Shaping an antibody against DNA gyrase subunit B

A tyrosine on a strand of the target lies where the two chains of this antibody Fv meet, touched by loops from both. The target is DNA gyrase subunit B from Enterobacteriaceae, possibly just one domain of it. Every structure here, and every gain, loss or lack of change, is computed rather than measured.

Target sequence: MNTQKLLDTYMLVGAGLSRVKYEIFTGDEGSYAFITIYAYEPHFHIKGYDSLKLDETVDVRSQIEGHFADTYQ

Starting antibody: VH: QVQLVQSGAEVKKPGSSVKVSCKASGYTFTTSLVHWVRQAPGQGLEWMGEIFINIGLTDYNQRFKGRVTITADESTSTAYMELSSLRSEDTAVYYCARPSYSSRLALAIWGQGTLVTVSS VL: DIVMTQTPLSLSVTPGQPASISCRSSQSHLDDDIEIFVHWYLQKPGQSPQLLIYENSERASGVPDRFSGSGSGTDFTLKISRVEAEDVGVYYCMQYVDRRITFGQGTKLEIK

Computed backbone of the complex, before any changes:
Amino acid sequence: MNTQKLLDTYMLVGAGLSRVKYEIFTGDEGSYAFITIYAYEPHFHIKGYDSLKLDETVDVRSQIEGHFADTYQ
Amino acid sequence: QVQLVQSGAEVKKPGSSVKVSCKASGYTFTTSLVHWVRQAPGQGLEWMGEIFINIGLTDYNQRFKGRVTITADESTSTAYMELSSLRSEDTAVYYCARPSYSSRLALAIWGQGTLVTVSS
Amino acid sequence: DIVMTQTPLSLSVTPGQPASISCRSSQSHLDDDIEIFVHWYLQKPGQSPQLLIYENSERASGVPDRFSGSGSGTDFTLKISRVEAEDVGVYYCMQYVDRRITFGQGTKLEIK
Repeated sequence: MNTQKLLDTYMLVGAGLSRVKYEIFTGDEGSYAFITIYAYEPHFHIKGYDSLKLDETVDVRSQIEGHFADTYQ
Repeated sequence: QVQLVQSGAEVKKPGSSVKVSCKASGYTFTTSLVHWVRQAPGQGLEWMGEIFINIGLTDYNQRFKGRVTITADESTSTAYMELSSLRSEDTAVYYCARPSYSSRLALAIWGQGTLVTVSS
Repeated sequence: DIVMTQTPLSLSVTPGQPASISCRSSQSHLDDDIEIFVHWYLQKPGQSPQLLIYENSERASGVPDRFSGSGSGTDFTLKISRVEAEDVGVYYCMQYVDRRITFGQGTKLEIK
């Protein structure tokens, strides 16, 4: 059983109508973001799941925004 | 082009365990997500579980009731599936599969399959 | 879990004739607002499955345009406009929502 705690949630808007949700978790083996990619066309749906290992020495928002720019823009 | 290369065929006795490996070669622009799917002889596809290699986060099909353990070694881009307490009904081809950039929820890339035979 | 039901389970088709395979999901949405999308695979004899169609209607790279997918809600269809000998195998539909994958039972396509 993994011990996980949701700390925060970020929703960023990608190109077109996509939205990317980052859910920030911390657990026994460090911090990560669980990522859900949504699209609204033709109907609201999930386009994918992703993950990001977080560096605990770096600002979380900066890592999220950088990852988003590199991956979903 | 990304390839998934699996370990070779195995013959096992009931009650034992098997561990199948799946190594990615080539770079993919998608997630570190790897799925395991099995197929008993003459039967359909059955999803076993998934792992995000980069963070070790797993999720399993409850039909296996804790008999399946999926692990990964991110440094070698290798995922592992271990099935314990083997029964003859576990005789199957075991596949790993991954999404691609354009098909993030689909299983775009498949390993060659690993035949596991469980016989007394 | 979302159950995917394929019909027919077996098809015997004269070369050059069309084929149609249906897939029905046990629900149309995750919770009440996230639509379910379907993906299609072909497993040729002795081979691993290969992706044909993703997100209901998008052809995977290298897939001939005689394959098409359609559908929404709970009803999804794969069509082959003209069946060729290399299309022989088992076709599966699949969904992947809420981190759970379920496959249809498969439809075996044979040449008459």

Antibody residues carry H: for the heavy chain or L: for the light chain, and target residues have no prefix. Numbering is sequential along each chain. Each variant is built on the running best, initially the starting antibody, and compared with it.

What does H:F52V do in CDR-H2, where the phenylalanine rests against Phe34, Tyr49, Asp50 and Ser51? Predicted binding is weaker, and the mutation is dropped. Valine reaches only Phe34. Although H:Leu33 now meets Tyr49, other contacts go, including the hydrogen bond from H:Asn54 to the Ser51 backbone. The large ring probably both covers this patch and steadies its neighbours.

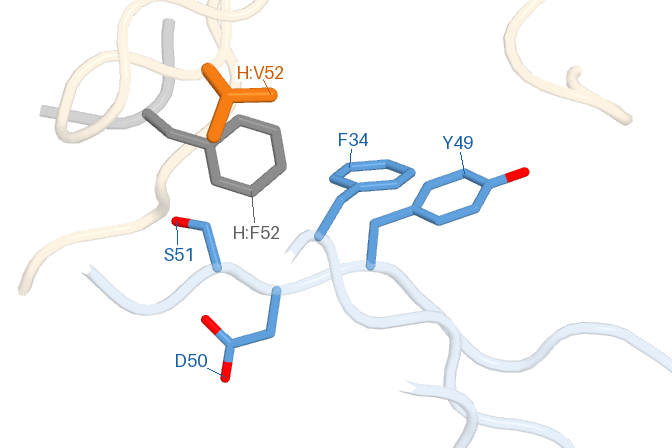
H:F52V is shown with Phe34, Tyr49, Asp50 and Ser51, the old side chain in gray, the new in orange and target residues in blue. Dashes in these pictures mark polar contacts in a single prediction; the discussion ignores those that don't recur across predictions.

How does L:F37Y fare, adding a hydroxyl to the CDR-L1 ring that lies on Pro42 and His45? Predicted binding is about the same, so phenylalanine stays. Tyrosine keeps His45 and exchanges the Pro42 contact for a hydrogen bond to the His43 backbone, apparently an even trade.

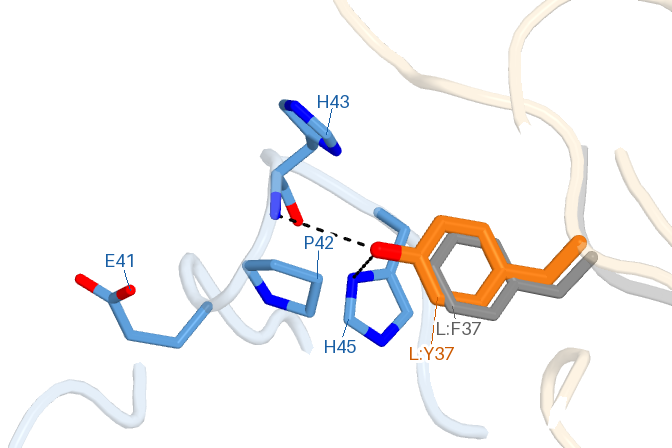
L:F37Y is shown with Glu41, Pro42, His43 and His45.

What comes of combining H:Y101F, H:R104Y and L:E35Q? In CDR-H3, H:Tyr101 grazes Thr71 and H:Arg104 leans on Ile37, while in CDR-L1, L:Glu35 contacts His43 and pairs backbones with Phe44. Predicted binding hardly moves, and none is kept. H:Phe101 has no lasting contact, H:Tyr104 brushes Lys47 and Gly48, and L:Gln35 does what glutamate did, suggesting those contacts need no charge.

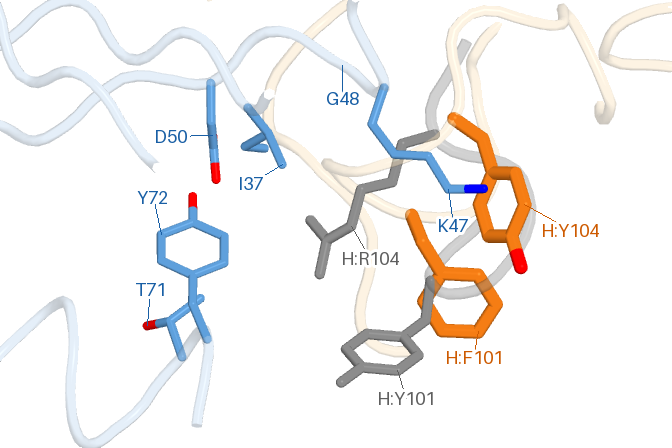
H:R104Y and H:Y101F appear with Ile37, Lys47, Gly48, Asp50, Thr71 and Tyr72.

What if CDR-H2 takes H:F52T and H:I55D, replacing the ring over Phe34 and Tyr49 to Ser51 and the isoleucine against Tyr32, Ser51 and Lys53? Predicted binding is far weaker, and the variant is discarded. It cannot be placed reliably on the target, so its contacts are unknown. Lost hydrophobic surface is a plausible cause, though the mutations' shares cannot be separated.

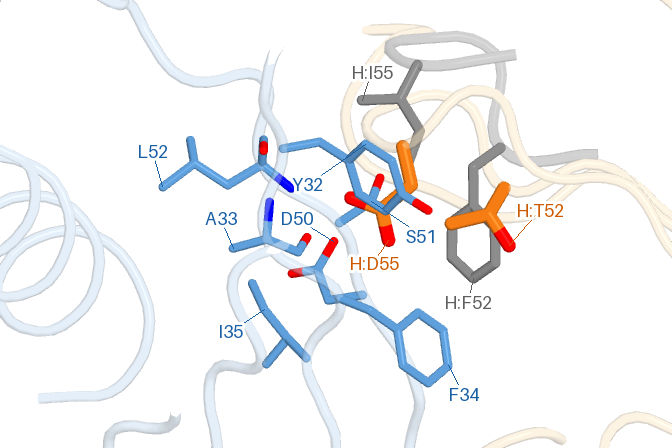
H:I55D and H:F52T are laid onto the earlier design's pose beside Tyr32, Phe34, Asp50 and Ser51.

What follows from L:D33W, L:E35M and L:E55W? L:Asp33 skims Phe44, L:Glu35 meets His43 and the Phe44 backbone, and L:Glu55 of CDR-L2 forms a salt bridge with Lys47. The result is weaker predicted binding, so the running best stands. L:Trp33 still only skims Phe44, L:Met35 adds Pro42, and L:Trp55 lies against His45 and Lys47. The added packing may not repay the lost salt bridge.

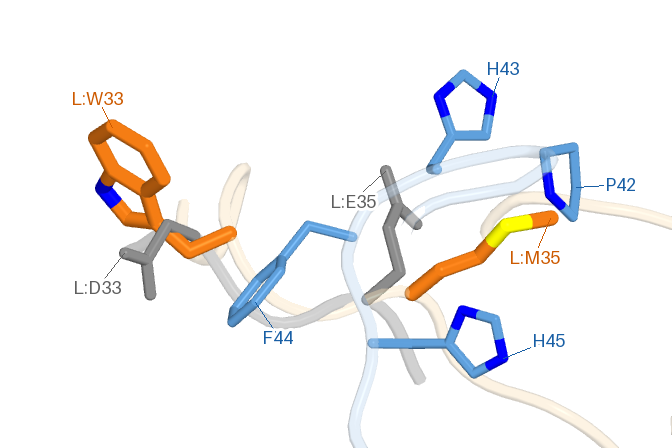
L:E35M and L:D33W appear with Pro42, His43, Phe44 and His45.

How does the antibody respond to H:F52S, H:R104L and L:I34F? These replace the ring over Phe34 and Tyr49, the arginine on Ile37, and a CDR-L1 isoleucine lying along Phe44, His45 and Ile46. Predicted binding becomes much weaker, and all are dropped. No dependable model of the complex emerges. Removing H:Phe52 is again a likely contributor, though the other mutations may add to the loss.

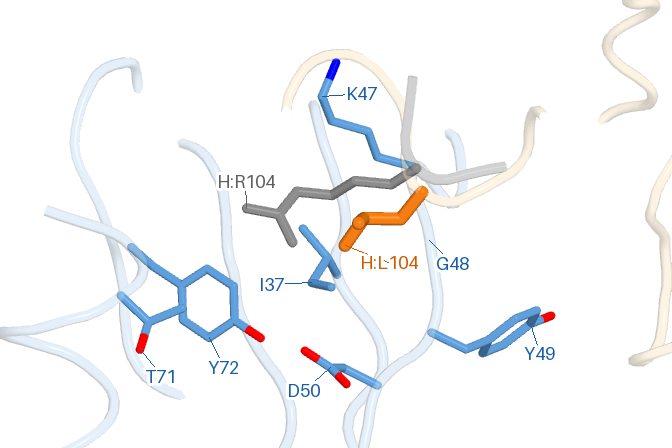
H:R104L is shown with Ile37, Lys47 to Asp50, Thr71 and Tyr72.

What about L:E35V, L:F37V and L:V97D? The glutamate touches His43 and Phe44, the phenylalanine touches Pro42 and His45, and the CDR-L3 valine just reaches Ile46 and Tyr49. Predicted binding stays level, and the variant is not adopted. L:Val35 preserves the old contacts, L:Val37 keeps only His45, and L:Asp97 remains peripheral. New hydrogen bonds, from H:Tyr101 to the Thr71 backbone and from L:Glu55 to His45, may offset the lost packing.

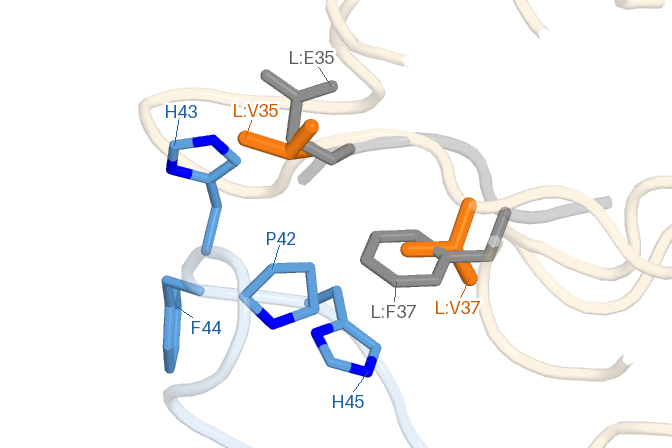
L:E35V and L:F37V appear with Pro42, His43, Phe44 and His45.

What happens with H:S32P, at a CDR-H1 serine that grazes Ser51? Predicted binding is stronger, and this becomes the running best. Proline lightly touches Asp50 and Ser51, and H:Asn54 now nestles against Ser51 as well as hydrogen bonding to it. Proline restricts the backbone, so it may hold the loops in a shape that suits this strand.

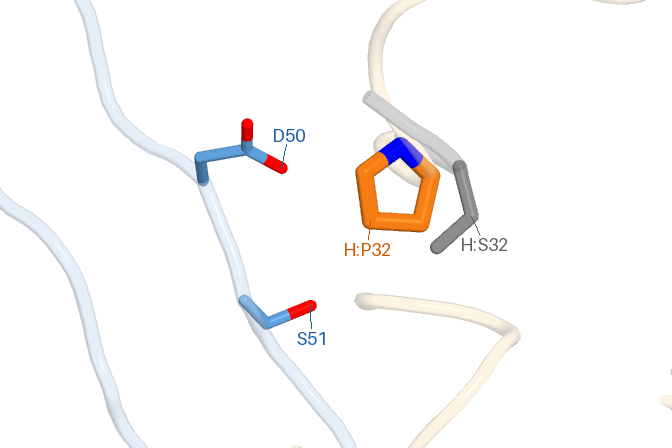
H:S32P is shown with Asp50 and Ser51.

What is the effect of H:I53V in CDR-H2 and L:V38P in CDR-L1, where neither residue keeps contact with the target? Predicted binding grows stronger, and both are carried forward. The new residues also stay off the target, and the backbone hydrogen bonds from L:Asp98 and L:Arg99 to Tyr49 disappear. The contacts do not explain the gain; altered loop shape is one possibility.

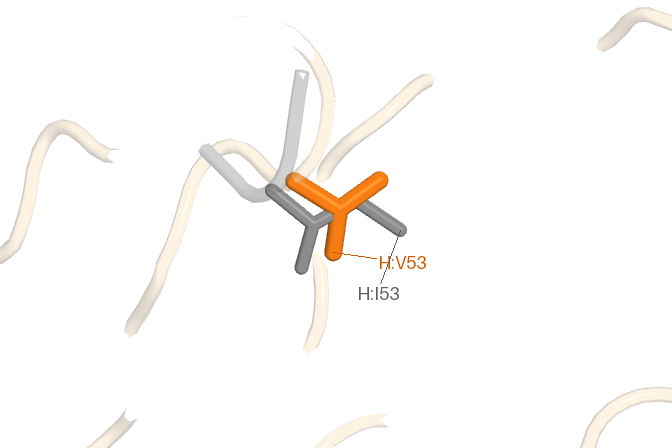
H:I53V is shown, with no target residue near enough to draw.

How about H:F29S, at a CDR-H1 phenylalanine with no regular partner on the target? Predicted binding is essentially unchanged, and phenylalanine is retained. Serine finds no partner either, so this position seems to matter little to the interface.

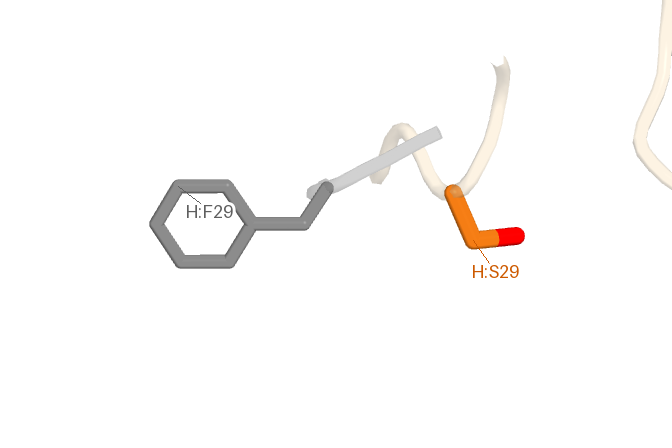
H:F29S is shown, with no target residue near enough to draw.

Where do H:Y101L, H:S103A and L:H29L lead? In the running best, H:Tyr101 rests on Thr71 and hydrogen bonds to its backbone, while H:Ser103 in CDR-H3 and L:His29 in CDR-L1 make no persistent contact. The variant has stronger predicted binding and becomes the running best. None of the new side chains holds the target, but L:Asp31 gains packing with Ile46 and a hydrogen bond to Tyr49, and L:Ile34 reaches Tyr38. Meanwhile H:Arg104 loses a salt bridge with Asp50, and L:Glu35 no longer pairs backbones with Phe44. CDR-L1 appears to settle differently, although no single mutation can be credited.

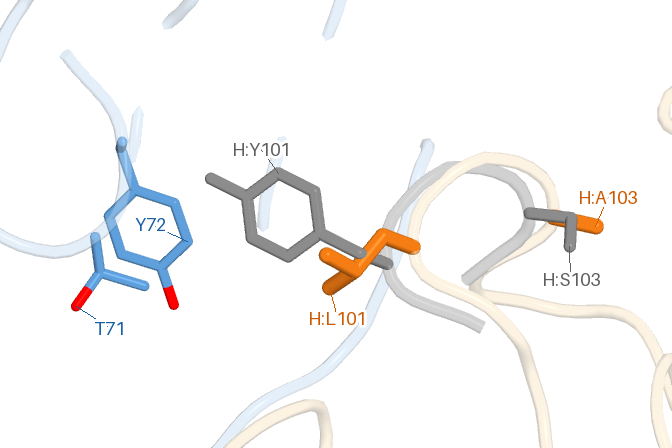
H:Y101L and H:S103A appear with Thr71 and Tyr72.

What if H:I55E and H:L105R replace the isoleucine on Tyr32, Ser51 and Lys53 and the CDR-H3 leucine spanning Ile46, Lys47, Gly48 and Tyr49? Binding is predicted to be far weaker, and neither is kept. The variant's position on the target is too uncertain to show contacts. Both mutations put charge where hydrophobic side chains were packed, and Lys47 may also repel the arginine.

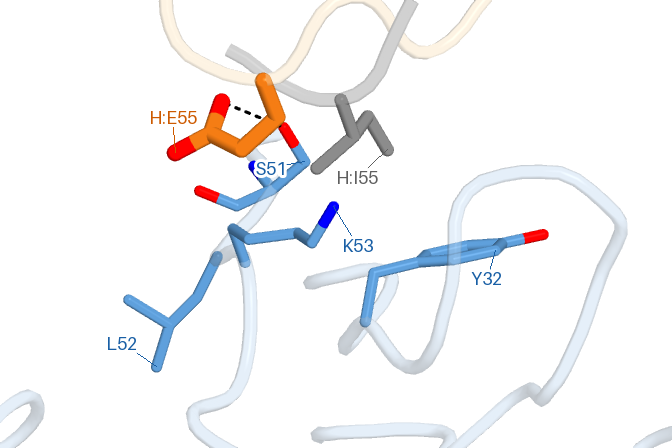
H:I55E is shown with Tyr32, Ser51, Leu52 and Lys53.

How do H:N54Y and H:L105D play out? The CDR-H2 asparagine sits against Ser51, hydrogen bonding to its backbone and side chain, and the leucine covers Ile46 to Tyr49. Predicted binding weakens, leaving the running best in place. H:Tyr54 merely brushes Lys53, H:Asp105 holds only Lys47, where it adds a backbone hydrogen bond, and H:Arg104 leaves Gly48. Losing the Ser51 bonds, the leucine's broad coverage, or both could account for it.

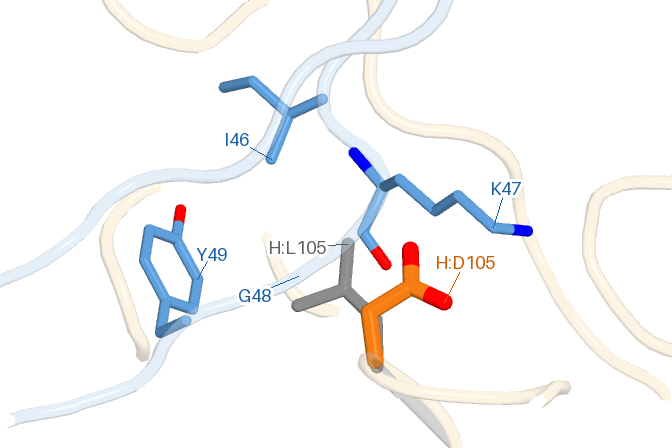
H:L105D is shown with Ile46, Lys47, Gly48 and Tyr49.

What results from H:L105H, L:E55R and L:Y96K? They change the leucine along Ile46 to Tyr49, the glutamate bridging to Lys47, and a CDR-L3 tyrosine against Tyr49. Predicted binding is much weaker, and none goes forward. H:His105 misses Ile46, L:Lys96 scarcely reaches Tyr49, and L:Arg55 hydrogen bonds to His45 but sets positive charge against Lys47. H:Arg104 trades Gly48 for a salt bridge with Asp50. Thinner packing and the reversed charge probably outweigh the new bonds.

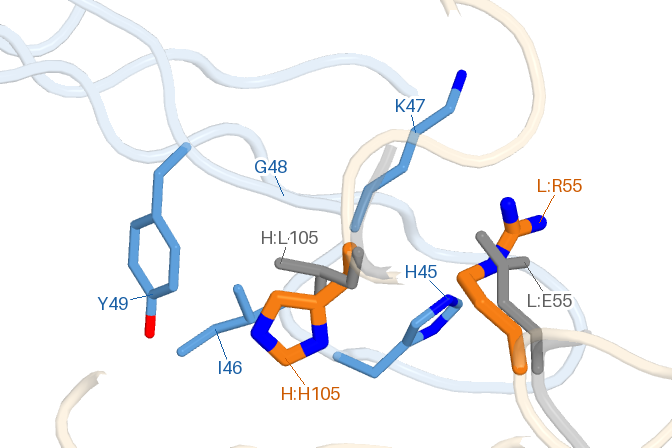
H:L105H and L:E55R appear with His45 to Tyr49.

And H:N54Y paired with L:E35M? The asparagine grips Ser51, while the glutamate now packs and hydrogen bonds with His43 and pairs backbones with Ile46. This variant is weaker in predicted binding and is set aside. L:Met35 keeps the backbone pairing but moves from His43 to His45. H:Tyr54 only grazes Ser51 and Lys53, and H:Phe52 loses Ser51. Both variants with this tyrosine give up the Ser51 hydrogen bonds, a likely shared cause, though neither isolates it.

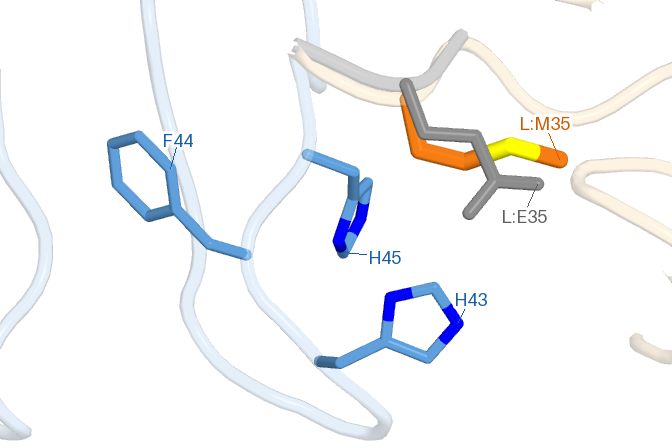
L:E35M is shown with His43, Phe44 and His45.

What do H:N54L and L:F37H bring, replacing the asparagine bonded to Ser51 and the ring now on Pro42, His43 and His45? Far weaker predicted binding follows, and both are dropped. Leucine only skims Ser51 and Lys53, histidine retains just His45, and L:Glu55 gains a hydrogen bond to His45. Leucine's side chain cannot hydrogen bond, which may compound the reduced CDR-L1 packing.

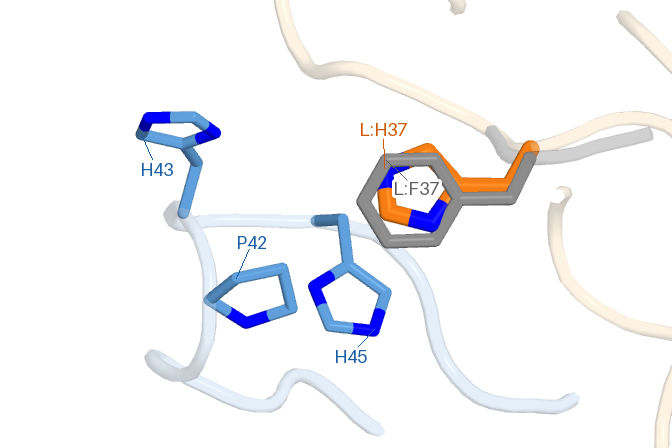
L:F37H is shown with Pro42, His43 and His45.

Which design comes out best? It carries H:S32P, H:I53V, H:Y101L, H:S103A, L:H29L and L:V38P, and its predicted binding is far stronger than the starting antibody's, with a confidently modelled interface.

Final antibody: VH: QVQLVQSGAEVKKPGSSVKVSCKASGYTFTTPLVHWVRQAPGQGLEWMGEIFVNIGLTDYNQRFKGRVTITADESTSTAYMELSSLRSEDTAVYYCARPSLSARLALAIWGQGTLVTVSS VL: DIVMTQTPLSLSVTPGQPASISCRSSQSLLDDDIEIFPHWYLQKPGQSPQLLIYENSERASGVPDRFSGSGSGTDFTLKISRVEAEDVGVYYCMQYVDRRITFGQGTKLEIK

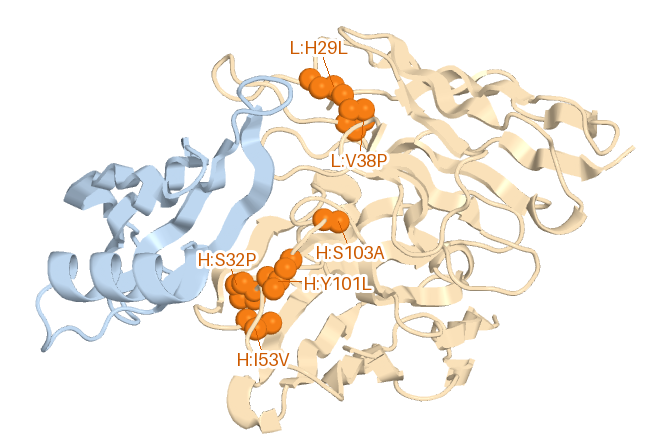
The final complex is shown with the target in pale blue, the antibody in pale orange and the changed side chains as orange spheres.

What does this target want from a binder? The predictions favor hydrophobic cover along the strand around Tyr49: an aromatic ring at H:Phe52 and aliphatic side chains at H:Ile55 and H:Leu105, supported by L:Ile34, L:Tyr96 and L:Arg99. They also favor matched polar partners, with H:Asn54 at Ser51, L:Glu55 at Lys47 and L:Asp31 at Tyr49. Of these positions, only H:Phe52 is tested alone. L:Glu35 and L:Phe37 accept some substitutions in the starting antibody.

The predicted gains come from around this core, including prolines that may shape the loops; among the retained mutations, only H:Pro32 ends up packed against the target, at Asp50. The predictions argue against shrinking H:Phe52, putting charge in place of H:Ile55 or H:Leu105, or giving up the Ser51 hydrogen bonds or the Lys47 salt bridge.